Side-chain changes in a minibinder against a molybdopterin synthase catalytic subunit

The starting design is an 80-residue minibinder that meets its target, the catalytic subunit of molybdopterin synthase from Actinomycetes, with a strand, a loop and a helix. All structures and binding effects described here are computed, and none has been measured.

Target sequence: MSTSTVLHSGVSEEPLDLNHALAVVGSADCGAVVGFGGVVRNHDGGREVDRLGYSAHPSAGRVISDIAGEIAQKYDGIRIWVAHRTGPLRIGDPALIAAVASGHRGEAFAACTELVDTVKARAPIWKEQFFTDGTVEWVGVDG

Starting design: RRKVMQTLILKGKVIYEDENGNEKEVDAKAIELLDTGEVAIVTVDGERIYQKTNDRLILILGKLKIDLKYIIKRMIEVMQ

The predicted pose of the binder on its target:
Amino acid sequence: MSTSTVLHSGVSEEPLDLNHALAVVGSADCGAVVGFGGVVRNHDGGREVDRLGYSAHPSAGRVISDIAGEIAQKYDGIRIWVAHRTGPLRIGDPALIAAVASGHRGEAFAACTELVDTVKARAPIWKEQFFTDGTVEWVGVDG
Amino acid sequence: RRKVMQTLILKGKVIYEDENGNEKEVDAKAIELLDTGEVAIVTVDGERIYQKTNDRLILILGKLKIDLKYIIKRMIEVMQ
Repeated sequence: MSTSTVLHSGVSEEPLDLNHALAVVGSADCGAVVGFGGVVRNHDGGREVDRLGYSAHPSAGRVISDIAGEIAQKYDGIRIWVAHRTGPLRIGDPALIAAVASGHRGEAFAACTELVDTVKARAPIWKEQFFTDGTVEWVGVDG
Repeated sequence: RRKVMQTLILKGKVIYEDENGNEKEVDAKAIELLDTGEVAIVTVDGERIYQKTNDRLILILGKLKIDLKYIIKRMIEVMQ
């Protein structure tokens, strides 16, 4: 039970489901399950957004999987599910889902926090913001 | 006259080739796609270094090297 497992990592063009991720990481050996849902919010300085989505560099899935593997190696017996949504989406849709199960809640919270923070800092994924004035902004990495 | 059509907001070092073919590196805060078919590397100091959309631009993000041609191609595609 000392082996950590990355059950899923990558990007998805289909809607993400946090409840699914939480169920997948569950195990008889893991008494704690922590989840994170990163959802799109409309806080863009008052400029009207026509539509939005996410674009990913072709390496994004591999980068997320490498990060998940790094986190998995830091802990004993944790189980990880992580994915970032790509393509068009709406305000309130999940953009990033992470779930971590562990034998201990302190580890589950710590691992989930580090996983999410690292993905947001390092994954080459950009939010596409199409404004009604015809301009487009691409906000990524730390945004 | 150059008009900014799209902005890629980023933070990191960008490697590019200057007009003499020499590799250069700058700290950047944005890449702008212009109506002229050029891209501008916007340095953290606000200076602009002009390149063509097909020029090789590499973003260094920690230990990763990310070729920006894919995202630039996507930026062009959404304007069509």

The binder's first strand pairs with a target strand, Thr7 and Ile9 making backbone hydrogen bonds in the stretch from target Val136 to Trp138. Binder Leu8 and Ile71 rest against target Trp126 and Trp138. In the loop, Leu64 touches target Val63, while Ile66 and Asp67 meet target His57. Along the helix, Tyr70 lies against target His57 and Pro58, Arg74 bonds to target Ser55 and Glu128, and Val78 touches target Phe130 and Trp138. Each variant is made from, and compared with, the best design so far, called the parent.

Val39→Leu gives a better predicted binder and becomes the parent. The position lies in the binder's fourth strand, where neither side chain keeps contact with the target. Binder Met5 gains a backbone hydrogen bond to target Val136, but the contacts do not explain how the larger side chain helps.

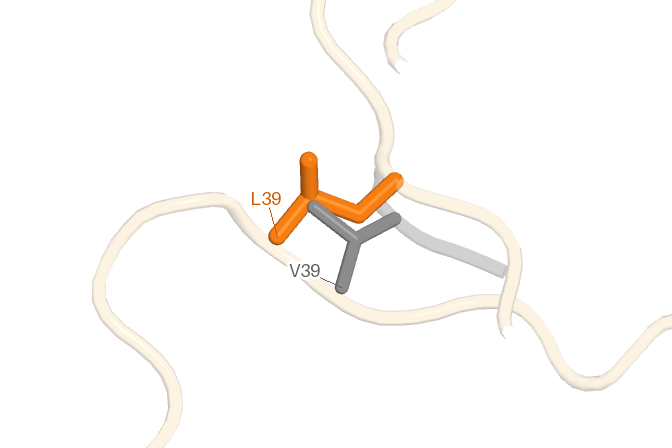
Val39→Leu, with the old side chain gray and the new one orange; target residues, blue in close-ups, are too distant to appear here. These views use one predicted model apiece and draw its polar contacts as dashes; a bond that most other predictions lack is treated as absent in the text.

Leu8→Met with Tyr70→Phe leaves the score about level, and the parent stays. Met8 lies against target Trp126 and Trp138 as leucine does. Phe70 keeps target His57 and Pro58 and adds Ala56, while binder Val78 loses touch with target Trp138. Both replacements preserve a nonpolar surface, and the result suggests that the tyrosine hydroxyl matters little in this pose.

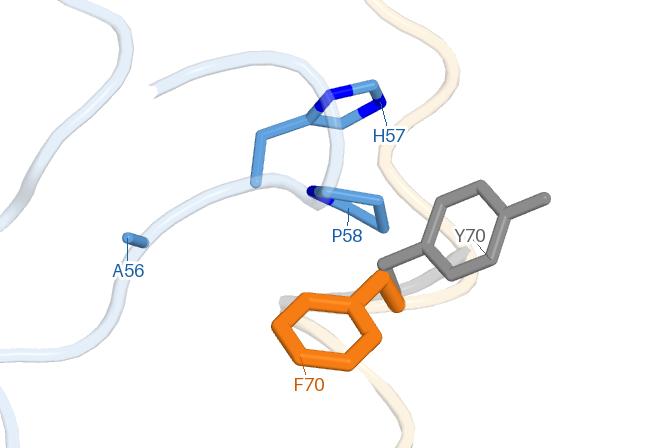
Tyr70→Phe beside target Ala56, His57 and Pro58.

Arg74→Asn with Val78→Leu makes a far poorer predicted binder and is dropped. In the parent's helix, Arg74 forms a salt bridge with target Glu128 and leans on Trp138, and Val78 touches target Phe130 and Trp138. The variant cannot be placed reliably on the target. Short, neutral asparagine could not reproduce the salt bridge, which is a plausible cause, although the bulkier leucine may also contribute.

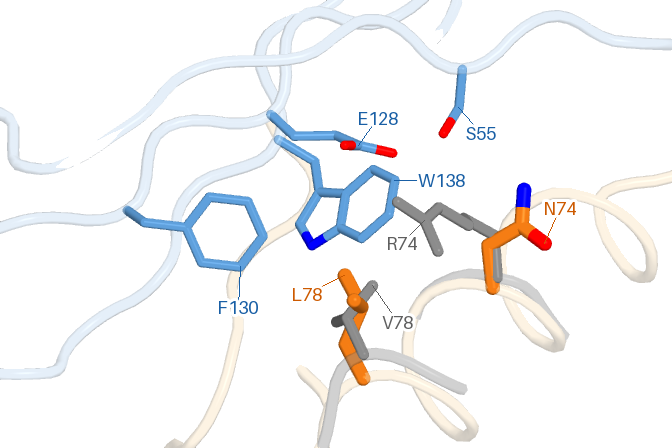
Arg74→Asn and Val78→Leu with target Ser55, Glu128, Phe130 and Trp138.

Tyr70→Met is inferior by the score and is not kept. Tyrosine covers both His57 and Pro58 of the target, whereas methionine reaches only the proline, and binder Ile71 also loses target Trp138. A flat aromatic face probably fits against these target rings better than a flexible chain does, which agrees with the tolerance of phenylalanine.

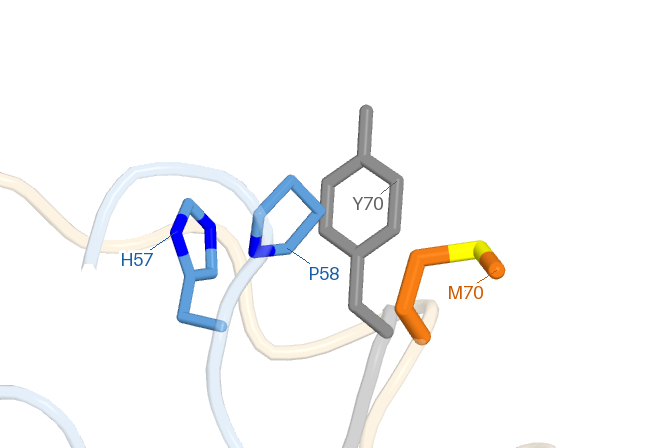
Tyr70→Met beside target His57 and Pro58.

With Ile71→Leu, predicted binding is essentially unchanged, so isoleucine stays. Either isomer sits against target Trp126 and Trp138 from this helix position, and the location of the side-chain branch appears to matter little.

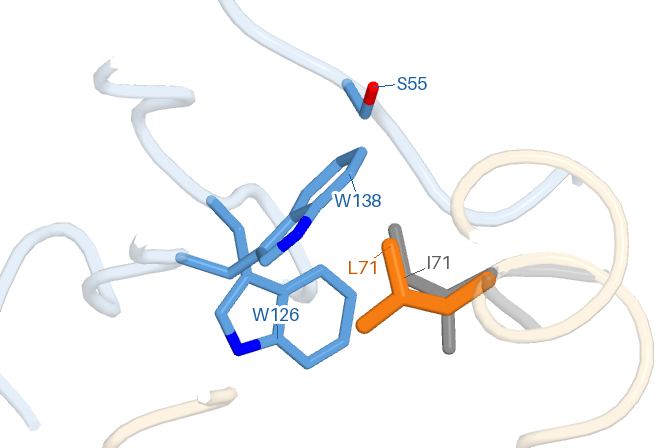
Ile71→Leu with target Ser55, Trp126 and Trp138.

Leu64→Glu is superior by the score and is carried forward. In the parent, this loop leucine only grazes target Arg122. Glutamate forms salt bridges with target Arg62 and Arg122 and also rests against Val63, so the likely gain is a negative charge beside a positive patch. Elsewhere, binder Leu59 reaches target Trp126 and binder Leu61 reaches target Pro124. The improvement comes even though binder Lys63 approaches the like charge of target Arg122 and binder Met5 loses its backbone bond.

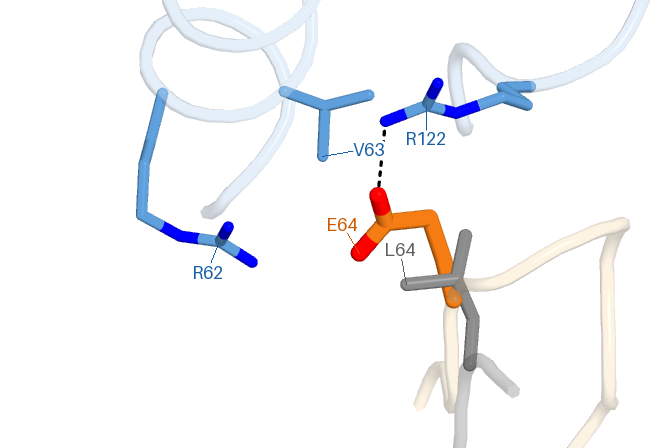
Leu64→Glu with target Arg62, Val63 and Arg122.

Lys52→Ser with Leu59→Glu yields a better predicted binder, and both loop changes enter the parent. Position 52 has no lasting target contact before or after, and Glu59 gives up the leucine's contact with target Trp126. The binder shifts and its strand pairing rearranges: Ile9 now makes a backbone bond to target Val136 and touches Glu137, and binder Leu8 also meets target Val136. Binder Gln6 loses its contacts, and Thr7 its bond to target Val136. The new seating may account for the gain, but neither change can be credited alone.

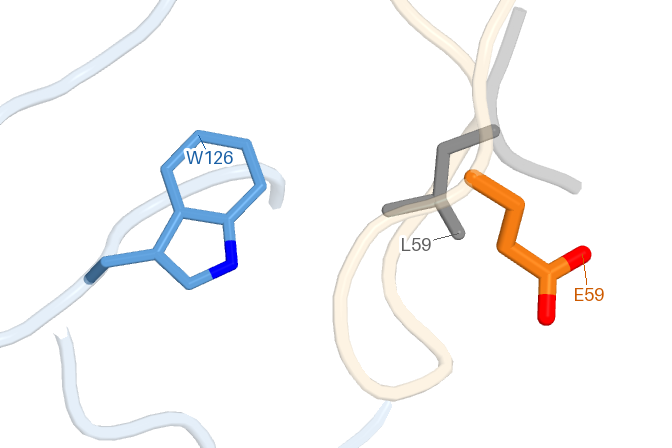
Leu59→Glu near target Trp126.

Ile9→Leu with Tyr70→Ile is far inferior by the score and is discarded. Leu9 keeps the backbone bond to target Trp138, loses the one to Val136, and touches Val139 instead of Glu137. The parent's Tyr70 covers target Ala56, His57 and Pro58 and hydrogen-bonds to the Ala56 backbone, while isoleucine retains only Pro58. The strand slips back toward its earlier pairing, and binder Ile60 loses its backbone bond and packing with target Trp126. Loss of the ring fits the methionine result, though the strand change may share the cost.

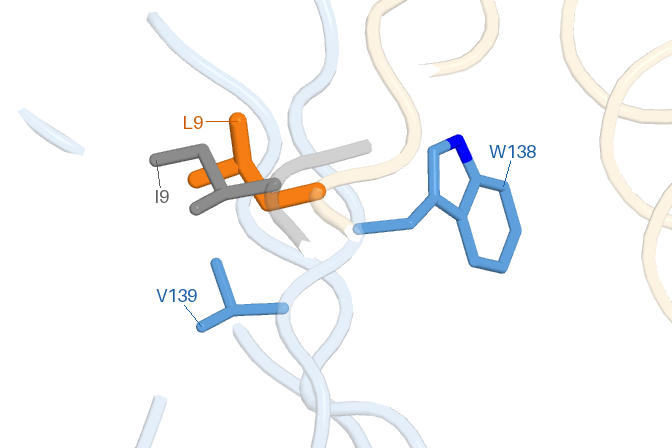
Ile9→Leu with target Trp138 and Val139, the old binder overlaid on the new pose.

Ile66→Arg together with Ile71→Ala produces a much poorer predicted binder, leaving the parent in place. Ile66 in the loop lies against target His57 and Trp126, whereas arginine merely brushes target Ala123 and Pro124. Position 71 trades a faint contact with target Trp138 for one with Trp126. The binder moves, breaking the bonds from Ile9 to target Val136 and from Ile60 to target Trp126. Both changes remove branched hydrocarbon near the target's tryptophans, which may be what unsettles the pose.

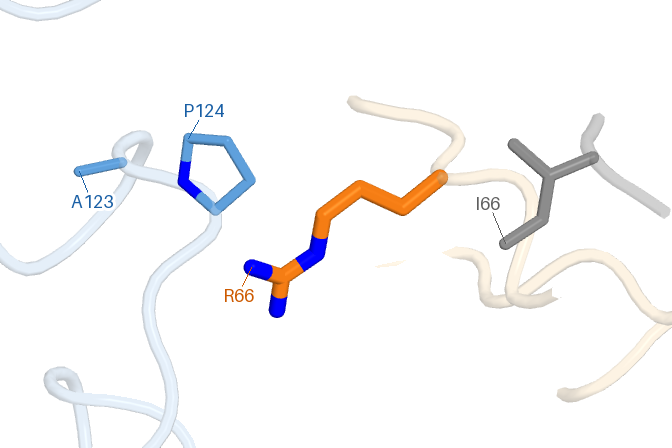
Ile66→Arg with target Ala123 and Pro124, the old binder overlaid on the new pose.

Pairing Ile9→Leu with Asp67→Glu gives a variant that is inferior by the score and is set aside. Leu9 again loses the backbone bond to target Val136 as the pose shifts, and binder Ile60 comes away from target Trp126. In the loop, Asp67 hydrogen-bonds to target His57, which glutamate hardly reaches. The charge is the same, so the extra length may spoil the geometry, but this cannot be separated from the effect of Leu9.

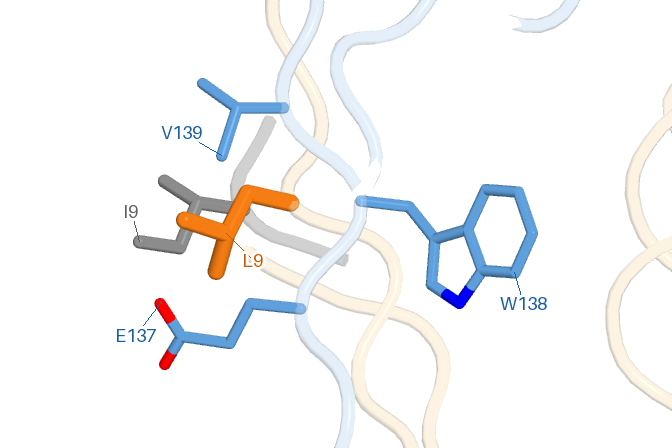
Ile9→Leu with target Glu137, Trp138 and Val139, the old binder overlaid on the new pose.

Lys3→Glu with Tyr70→Trp is a better predicted binder and becomes the parent. Loop position 3 holds no steady contact with either charge. Trp70 gives up the tyrosine's hydrogen bond but still covers target Ala56, His57 and Pro58, and its larger ring system extends to target Trp126 and Trp138. Binder Thr7 regains its backbone bond to target Val136, while binder Leu61 and Arg74 lose packing against target Val139 and Trp138, respectively. An indole spanning both target patches is the likelier explanation, although the charge reversal is not tested separately.

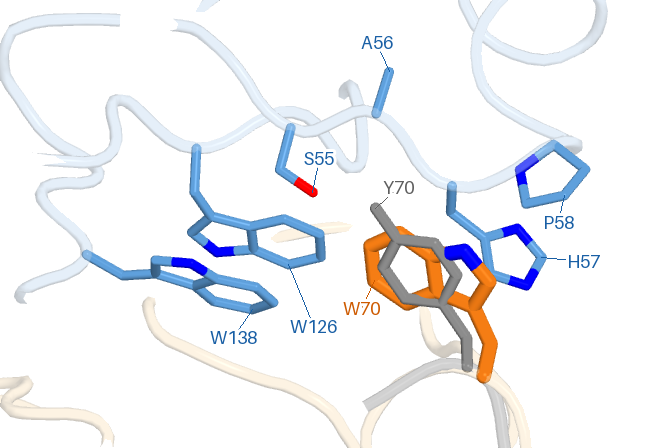
Tyr70→Trp among target Ser55, Ala56, His57, Pro58, Trp126 and Trp138.

Trp70→Arg with Arg74→Asn is greatly inferior by the score and is not retained. No dependable pose emerges, so the new contacts are unknown. The changes remove both the broad aromatic surface at 70 and the side chain at 74 that bonds to target Ser55 and Glu128. Both variants containing Asn74 fare similarly, which points to a need for Arg74 without isolating it.

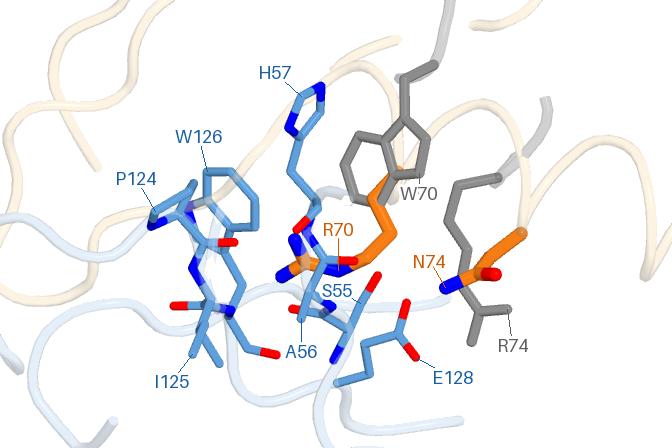
Trp70→Arg and Arg74→Asn, overlaid on the parent's pose, with target residues including Ser55, His57, Trp126 and Glu128.

Glu64→Leu with Asp67→Gly makes a poorer predicted binder, and the parent stands. Glu64 holds target Arg122 through a salt bridge and a backbone bond and touches Val63 and Pro124, while leucine keeps no stable contact. Gly67 only skims target His57 and Trp126 in place of the aspartate's hydrogen bond. The pose shifts, and binder Ile9 and Ile60 lose their bonds to target Val136 and Trp126, respectively. The acidic side chains seem to help seat the loop.

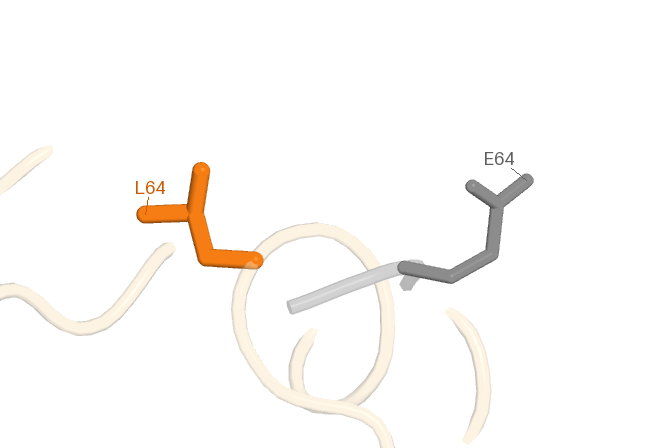
Glu64→Leu, the old binder overlaid on the new pose, with no target residue near enough to draw.

Asp67→Ser is a far poorer predicted binder and is rejected. The hydrogen bond to target His57 disappears, and serine finds no steady partner. This single change suggests that aspartate's reach and charge suit the histidine, in keeping with the glutamate and glycine variants. The contacts do not explain why serine alone costs more than either of those paired changes.

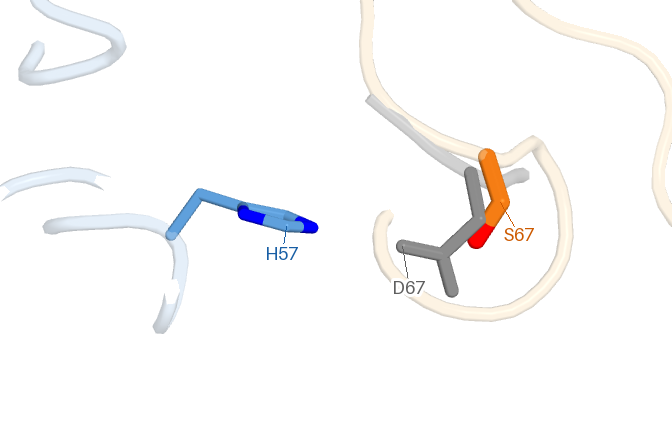
Asp67→Ser beside target His57.

Leu61→Met is on a par with the parent by the score and is not adopted. Either loop side chain makes only glancing contact with target Trp126, Trp138, Val139 and Gly140. Binder Lys63 gains packing against target Pro124 and Ile125, while binder Thr7 loses its backbone bond and Glu64 its salt bridge to target Arg122. These differences may offset one another.

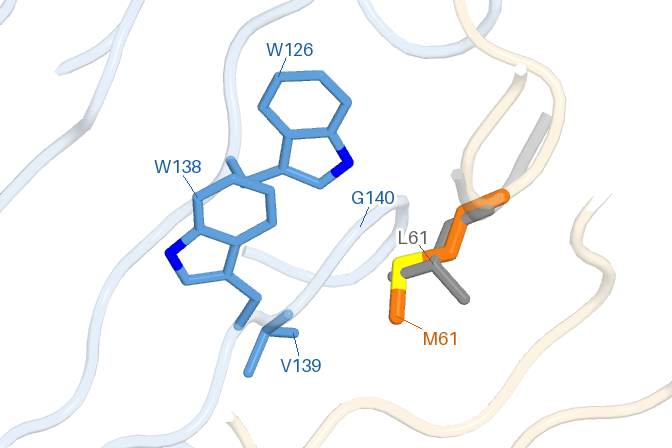
Leu61→Met with target Trp126, Trp138, Val139 and Gly140.

Thr7→Tyr with Glu64→His is far inferior by the score, so neither change is kept. On the strand, Tyr7 retains the backbone bond to target Val136, adds one to Trp138 and touches Glu137. His64 rests against target Arg122 without the salt bridge or backbone bond. The binder shifts, again parting Ile9 from target Val136 and Ile60 from target Trp126. Loss of the negative charge fits the other results at 64, but the tyrosine may also disturb the strand pairing.

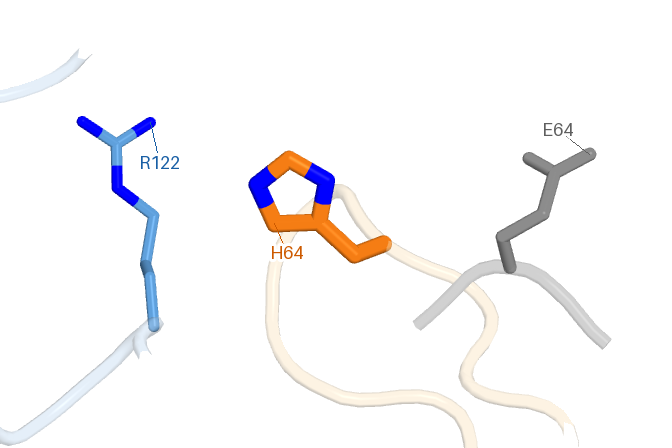
Glu64→His beside target Arg122, the old binder overlaid on the new pose.

The best design overall carries Lys3→Glu, Val39→Leu, Lys52→Ser, Leu59→Glu, Leu64→Glu and Tyr70→Trp. It is a far better predicted binder than the starting design, and its interface is modelled with confidence.

Final design: RREVMQTLILKGKVIYEDENGNEKEVDAKAIELLDTGELAIVTVDGERIYQSTNDRLIEILGKEKIDLKWIIKRMIEVMQ

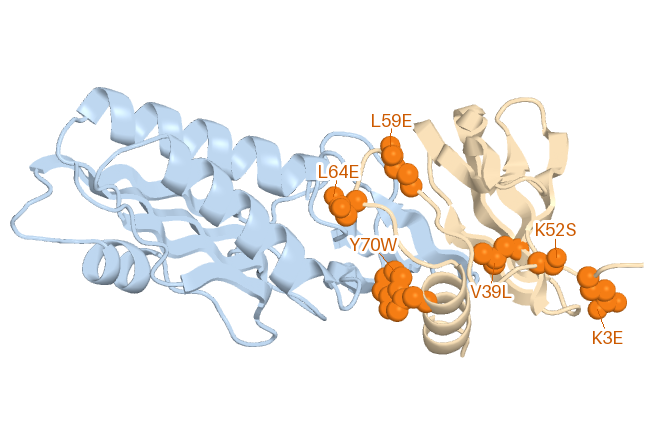
The whole final complex, with the target pale blue, the binder pale orange and side chains that differ from the start as orange spheres.

The predictions favor a binder that pairs positions 7 to 9 with the target strand at Val136 to Trp138 and covers the region around target Trp126 and Trp138 with nonpolar side chains, here Leu8, Ile60 and Ile66, with Val78 against target Phe130. Binder position 70 does best with an aromatic ring over target His57 and Pro58, and tryptophan reaches the target's tryptophans as well. Around this core, the favored polar pairs are binder Glu64 with target Arg122, binder Asp67 with target His57, and binder Arg74 with target Ser55 and Glu128. Single changes support the choices at 64 and 67, whereas the case for Arg74 rests on paired changes.

Similar nonpolar replacements appear tolerated at binder positions 8, 61 and 71, and Leu39 shows that a position outside the interface can affect the score. The predictions argue against a nonaromatic residue at 70, removal of the acid at 64, and replacement of Asp67. On the weaker evidence of paired changes, they also disfavor asparagine at 74, leucine at 9, and stripping hydrophobic bulk from 66 and 71 together.